Interviewer: The target is the Flp pilus-assembly TadG-like N-terminal domain-containing protein from Candidatus Aquiluna sp. IMCC13023, possibly just one domain: MLLLSAVSIATSLALERTRLQVVADLGSLTAADTLRGLISGIPCENAELIAVSNGSFLDSCRIVGSDASVELTKHSGFVELFAFSDAGSPTD

The starting binder is a nanobody, numbered sequentially: QVQLQESGGGLEQPGGSLRLSCATSGVGFKLGDSGWYRQAPGKQRELVATFDVLGIRDYADFVEGRFTISRDNAKNTVYLQMNGLRPEDTAVYYCHARVFFLDTDSIDKYWGQGTQVTVSS

Folding the sequences together gives this model.
């Protein structure tokens, strides 16, 4: 019973981590698209809306050259999950 | 360049009330998601309440409707109104904010120094 419960909790956290990573990738891509002018707005503000709209927080956002880097966190009970993503625009 | 400063903590009796404030000072910023965390001695830091950029408020289950988070955007200040205080609410309370810096188009996470809340029996 305890081993089966631990495996179920670990599987659920792994799925949540994967979902958070997808949101982080979307956030960095959205910021990069905004930087390129494909989306209106401000790159890190757009990334913030992505994170919040998907139940997470944008802890860090940086624009360096044509690249956007984000760090997201999400609370799952007493556990805090993290995801990082970098998105660079190809040479425009 | 940005500092978060908590105030409003102190000693209270069970059933009492306290209002915590977290003022954010600095230039060229907007507040993002904000929140309150607490840490009792020997325990892990735990989330108490959040106020996100969409204005949605969320609370930990142990709050049980006793606390209310609010924000005054004109003053860049986040509040936690704490009613029905219990001895188990005794902890250091930290405010937490994500801050957007307009001139650099960047976001960073900041913590306050903490304010002690003590509820005696």
């Amino acid at each position: 019973m305890l081993l089966l419960s631990a495996v179920s909790i670990a599987t659920s956290l792994a799925l949540e981590r994967t979902r958070l990573q997808v949101v982080a990738d979307l956030g960095s891509l959205t910021a990069a698209d905004t930087l390129r002018g494909l989306i209106s707005g401000i790159p890190c503000e757009n990334a913030e809306l992505i994170a919040v709209s998907n139940g997470s927080f944008l802890d860090s956002c940086r624009i360096v050259g044509s690249d956007a880097s984000v760090e997201l966190t999400k609370h799952s009970g007493f556990v805090e999950l993290f995801a990082f993503s970098d998105a660079g625009s190809p040479t425009d | 360049q940005v500092q978060l400063q908590e105030s409003g903590g102190g000693l209270e009796q069970p059933g009492g009330s306290l209002r915590l404030s977290c003022a954010t000072s600095g230039v060229g910023f907007k507040l993002g998601d904000s929140g309150w965390y607490r840490q009792a001695p020997g325990k892990q830091r735990e989330l108490v309440a959040t106020f996100d950029v969409l204005g949605i408020r969320d609370y930990a289950d142990f709050v049980e409707g006793r606390f209310t988070i609010s924000r005054d955007n004109a003053k860049n200040t986040v509040y936690l109104q704490m009613n029905g205080l219990r001895p188990e609410d005794t902890a250091v309370y930290y405010c937490h904010a994500r801050v957007f810096f307009l001139d650099t188009d960047s976001i960073d996470k900041y913590w306050g120094q903490g304010t002690q809340v003590t509820v005696s029996s």

Where do they meet?

Designer: On a target helix carrying Glu45, Glu48 and Val52, and strands carrying Phe57, Asp59, Arg62 and His75. All structures and binding effects here are computed, not measured. Each candidate is compared with the baseline, the best design so far.

Interviewer: The binder's Asp105, in CDR3, touches the target's Ile42, Pro43 and Cys44, hydrogen-bonding to the Cys44 backbone. Will D105N strengthen binding?

Designer: No, predicted binding is far weaker, with no reliable placement. Asparagine is similar in size, so the charge probably matters for that hydrogen bond.

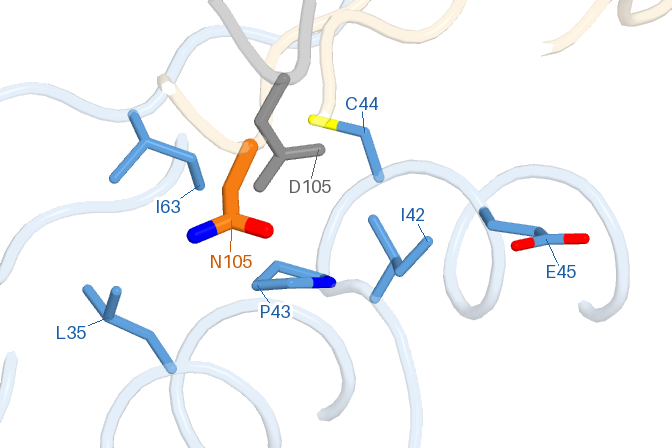
D105N near the target's Ile42, Pro43 and Cys44, with the old side chain gray, the new orange and target residues blue. Each close-up shows one of several predicted models, with close polar atoms joined by dashes; only those that persist from model to model count as bonds in the text.

Interviewer: Thr50 in CDR2 rests against the target's Phe57. Would T50R disrupt binding?

Designer: Yes, severely, in the prediction. No dependable complex emerges, perhaps because a long, charged side chain cannot fit there.

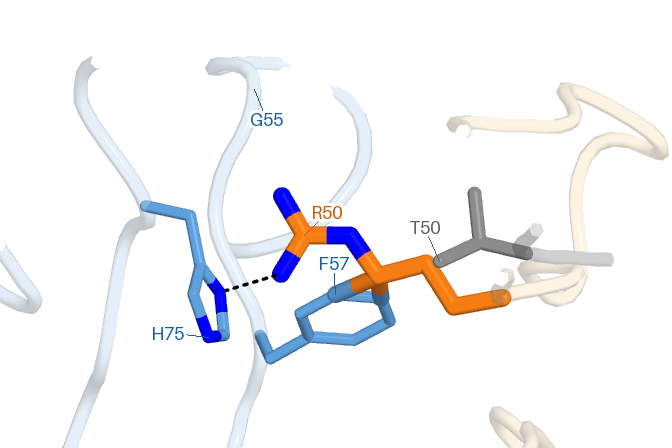
T50R beside the target's Phe57 and His75.

Interviewer: Ile107 in CDR3 contacts the target's Cys44, Glu48, Leu58 and Cys61, while its backbone hydrogen-bonds to Cys61 and Arg62. Does I107F damage the interface?

Designer: Yes, predicted binding suffers badly and the pose becomes uncertain. Phenylalanine is hydrophobic too, but its ring may be too bulky.

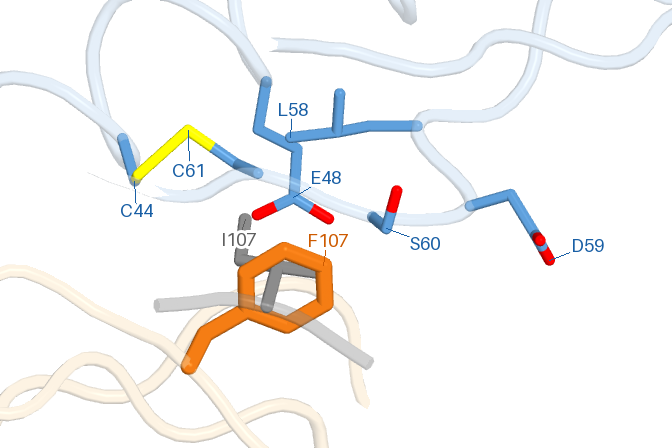
I107F among the target's Cys44, Glu48, Leu58 and Cys61.

Interviewer: Phe100 in CDR3 lies against the target's Ile42, Cys44 and Glu45. Is F100R bad news?

Designer: No, predicted binding rises, and this becomes the baseline. Arg100 gives up Ile42 and Cys44 but forms a salt bridge with Glu45. The binder's Lys30 loses its own bridge to Glu45, and Asp105 leaves Pro43. Arginine at 100 seems the better partner for that acid.

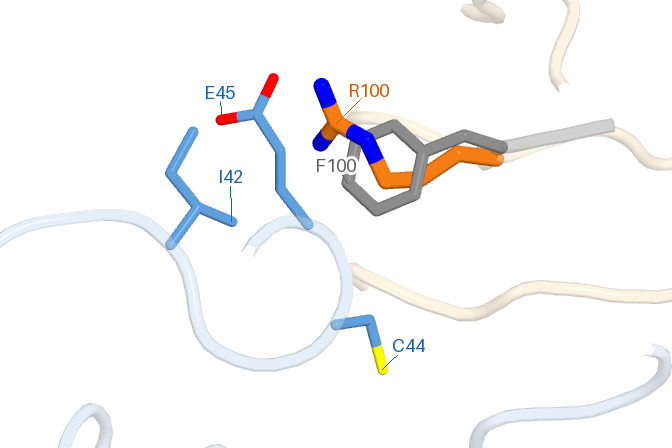
F100R with the target's Ile42, Cys44 and Glu45.

Interviewer: Asp105 still touches the target's Ile42 and hydrogen-bonds to Cys44. Does D105E outperform the baseline?

Designer: No, it is predicted to underperform by a wide margin. Glu105 keeps only the Ile42 contact. Taken with the asparagine result, this suggests the position needs both aspartate's charge and its short reach.

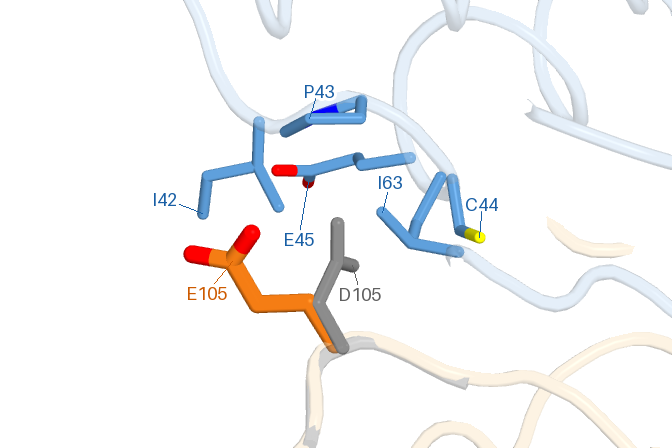
D105E near the target's Ile42 and Cys44.

Interviewer: Leu54 in CDR2 touches the target's Val52. Will L54F let the binder engage more strongly?

Designer: No, about as strongly in the model, so leucine stays. The ring also reaches the target's Leu49, but that added hydrophobic contact brings no evident gain.

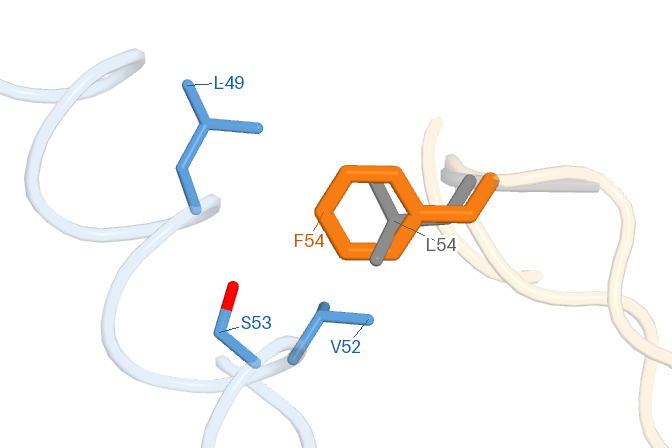
L54F beside the target's Leu49 and Val52.

Interviewer: Back to Ile107, nestled between the target's Cys44, Glu48, Leu58 and Cys61. Would I107E disrupt binding?

Designer: Yes, predicted binding falls steeply, without a credible pose. The mutation probably pushes a negative charge into a largely hydrophobic spot, next to the acidic Glu48.

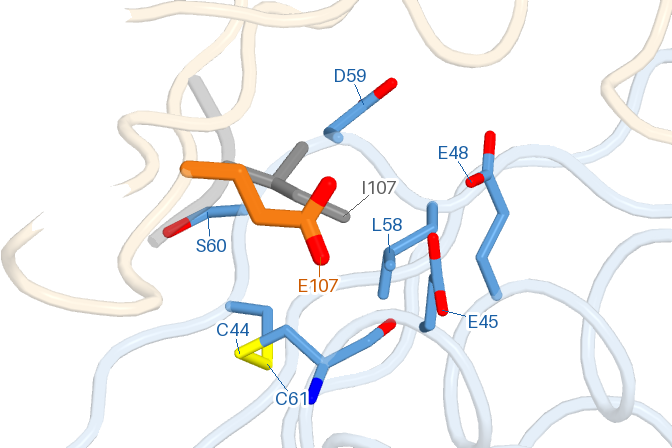
I107E among the target's Cys44, Glu48, Leu58 and Cys61.

Interviewer: Ser106 in CDR3 only grazes the target's Cys44, Cys61 and Arg62. Can you tell me whether S106N harms the interface?

Designer: Predicted binding holds level, and serine stays. Asn106 leans on Arg62 and hydrogen-bonds to the target's Ile63 backbone. That bond may merely replace one to water.

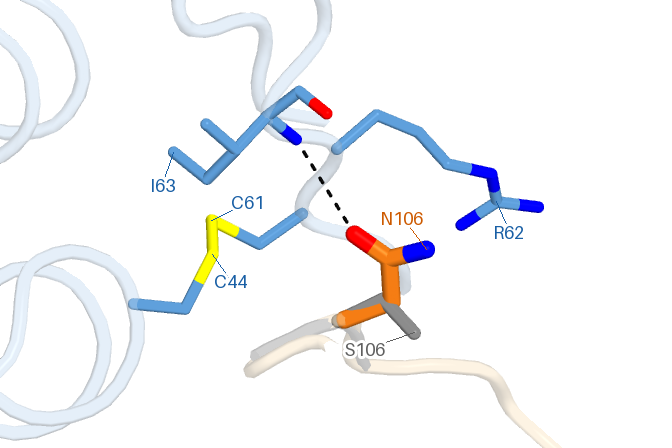
S106N near the target's Arg62 and Ile63.

Interviewer: Lys109 in CDR3 meets the target's Asp59 through side-chain contact, a salt bridge and a backbone hydrogen bond. Is K109A bad news?

Designer: No, good news: computed binding improves, and the mutation is carried forward. Ala109 loses the salt bridge but keeps the contact and backbone bond, while the binder's Arg98 regains a hydrogen bond to the target's Thr73. Arg98 already pairs with Asp59, so the lysine may have been redundant.

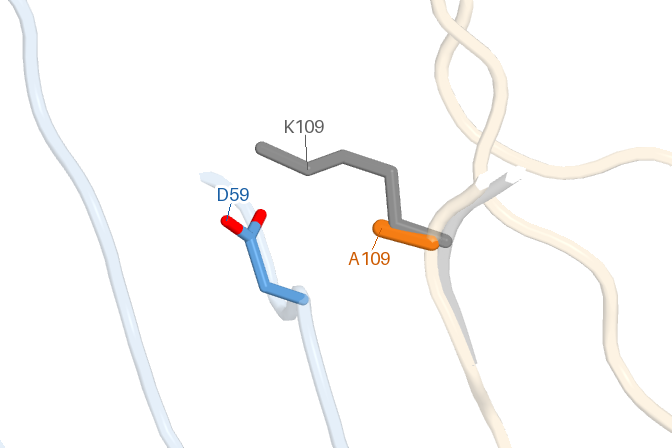
K109A beside the target's Asp59.

Interviewer: Gly32 in CDR1 just brushes the target's Glu48. Does G32H beat the baseline?

Designer: No, it is predicted to fare far worse, with no trustworthy placement. Histidine may crowd the target's helix, or the loop may need glycine's flexibility.

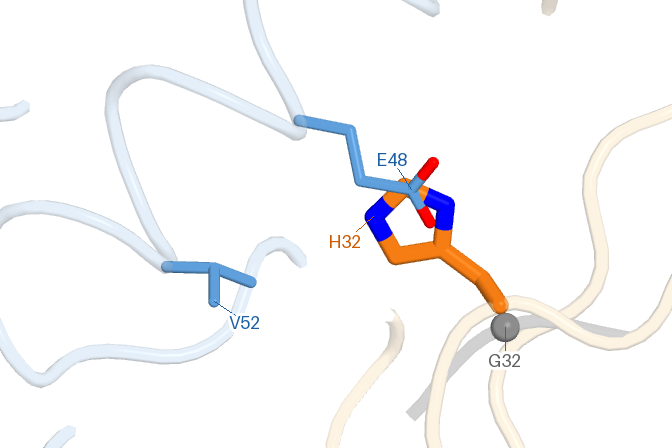
G32H, laid onto the earlier design's pose, near the target's Glu48 and Val52.

Interviewer: Asp33 in CDR1 touches the target's Phe57 and sits near Glu48, a like charge. Will D33Q tighten binding?

Designer: No, modelled binding is much weaker, and the pose is unresolved. Glutamine removes the charge but is longer, and may not fit.

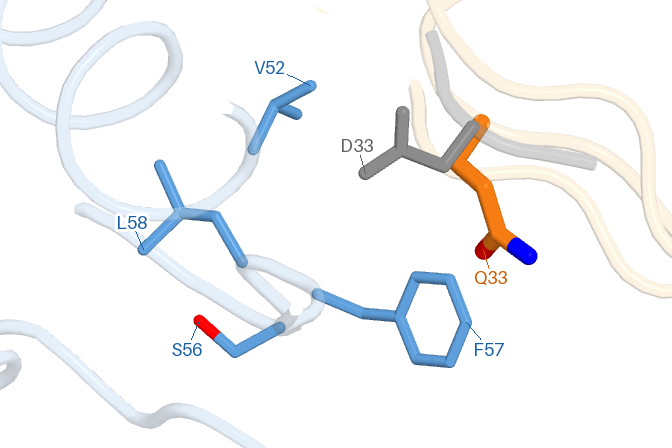
D33Q near the target's Val52 and Phe57.

Interviewer: Would D33S, at that same spot by the target's Phe57 and Glu48, disrupt binding?

Designer: No, it enhances predicted binding and joins the baseline. Ser33 keeps the Phe57 contact without the repulsion from Glu48, although Arg98's bond to Thr73 lapses. Given the glutamine result, removing the charge seems to help only if the side chain stays small.

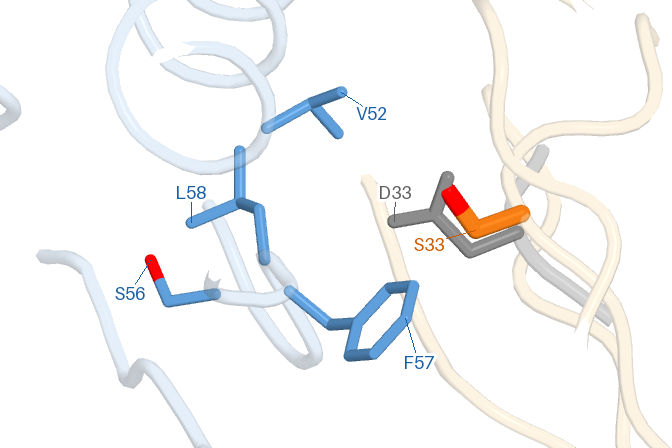
D33S near the target's Val52 and Phe57.

Interviewer: Does I107Y damage the interface, where isoleucine meets the target's Cys44, Glu48, Leu58 and Cys61?

Designer: Yes, binding is expected to suffer heavily, and no convincing complex forms. Like phenylalanine, tyrosine probably overfills the space, which could also strain the backbone hydrogen bonds.

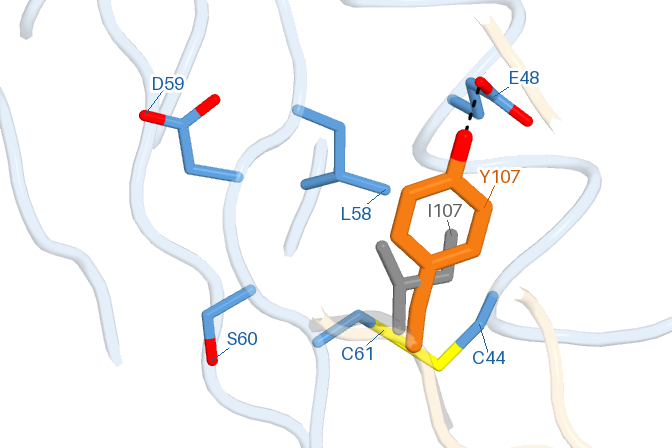
I107Y among the target's Cys44, Glu48, Leu58 and Cys61.

Interviewer: Ser106 now skims the target's Cys44 and Cys61. Is S106A bad news?

Designer: It's neutral news in the prediction, so serine remains. Ala106 only brushes Cys61. With asparagine also tolerated, this side chain appears to contribute little.

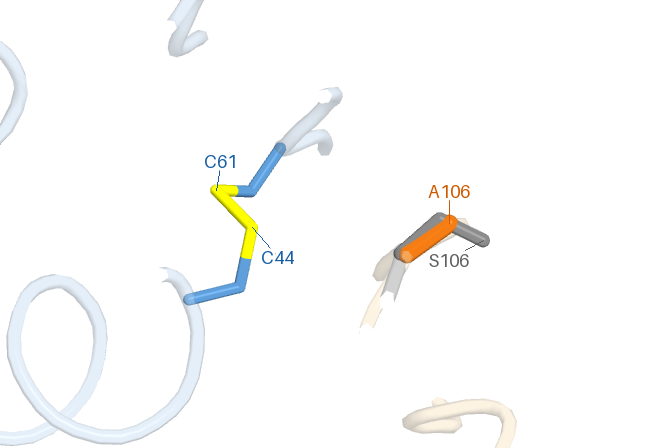
S106A near the target's Cys44 and Cys61.

Interviewer: Arg98 in CDR3 lies against the target's Phe57 and forms a salt bridge with Asp59. Does R98L outperform the baseline?

Designer: No, predicted binding drops sharply, and the binder has no settled position. Leucine cannot pair with Asp59, and with Lys109 gone, that acid is probably left without a positive partner.

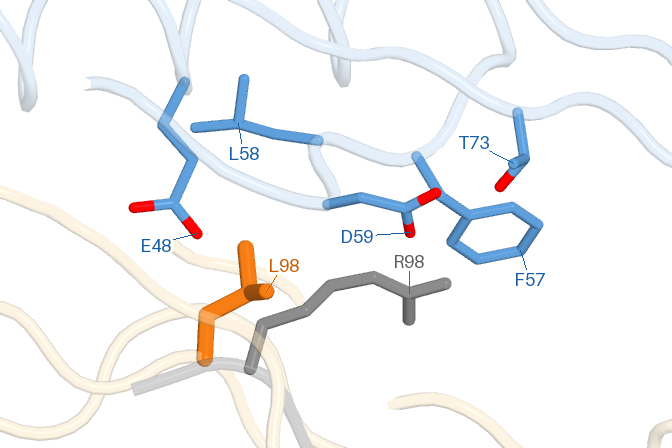
R98L near the target's Phe57 and Asp59.

Interviewer: Ala109 touches the target's Asp59 and hydrogen-bonds to its backbone. Will A109P make the binder hold more strongly?

Designer: No, predicted strength is about the same, so alanine stays. Proline keeps the contact but has no backbone NH, and that bond disappears. Arg98 again bonds to Thr73, which may compensate.

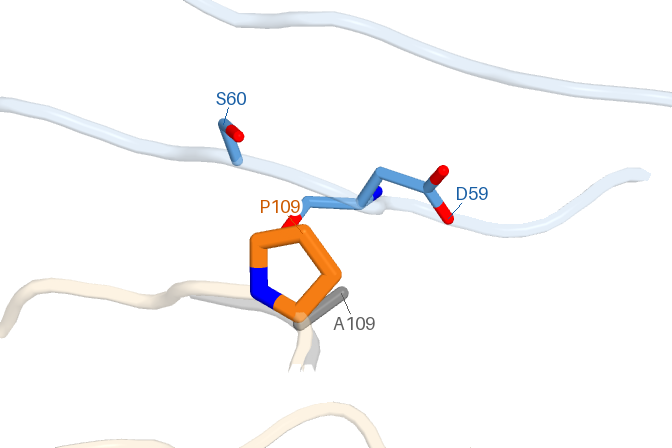
A109P beside the target's Asp59 and Ser60.

Interviewer: Phe101 in CDR3 has no lasting contact with the target. Would F101Y disrupt binding?

Designer: No, computed binding looks undisturbed, and the baseline is unchanged. Tyr101 makes no lasting contact either, so its hydroxyl presumably has nothing to engage.

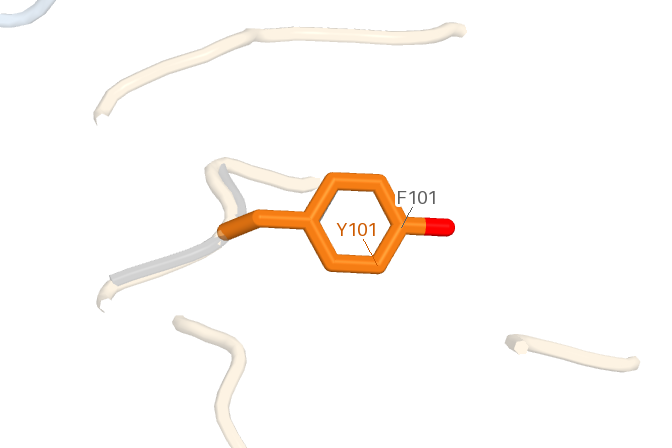
F101Y, with no target residue close enough to draw.

Interviewer: Which design comes out best?

Designer: The one with D33S/F100R/K109A, predicted to bind far better than the start, with a confidently modelled interface: QVQLQESGGGLEQPGGSLRLSCATSGVGFKLGSSGWYRQAPGKQRELVATFDVLGIRDYADFVEGRFTISRDNAKNTVYLQMNGLRPEDTAVYYCHARVRFLDTDSIDAYWGQGTQVTVSS

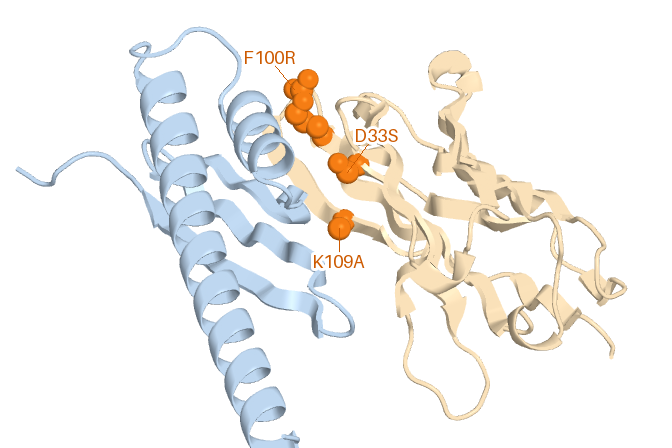
The final complex, with the target pale blue, the binder pale orange and side chains that differ from the start as orange spheres.

Interviewer: What does this target want from a binder?

Designer: The predictions favor a closely fitted CDR3. That means arginines at 98 and 100 for the target's Asp59 and Glu45, aspartate at 105 for the Cys44 backbone, and isoleucine at 107 against Leu58 and Cys61. Small residues suit the binder's 32, 33 and 50, with 33 best uncharged, and 109 does better with alanine or proline than lysine.

Other modelled contacts persist but go untested, including the binder's Asp108 with Arg62, Val53 with Glu48 and Val52, and framework Tyr37 and Leu47 with His75. Positions 54, 101 and 106 tolerate the changes tried, without gain.

The predictions argue against rings or an acid at 107, longer side chains at 32, 33 and 50, losing Arg98, and even conservative swaps of Asp105.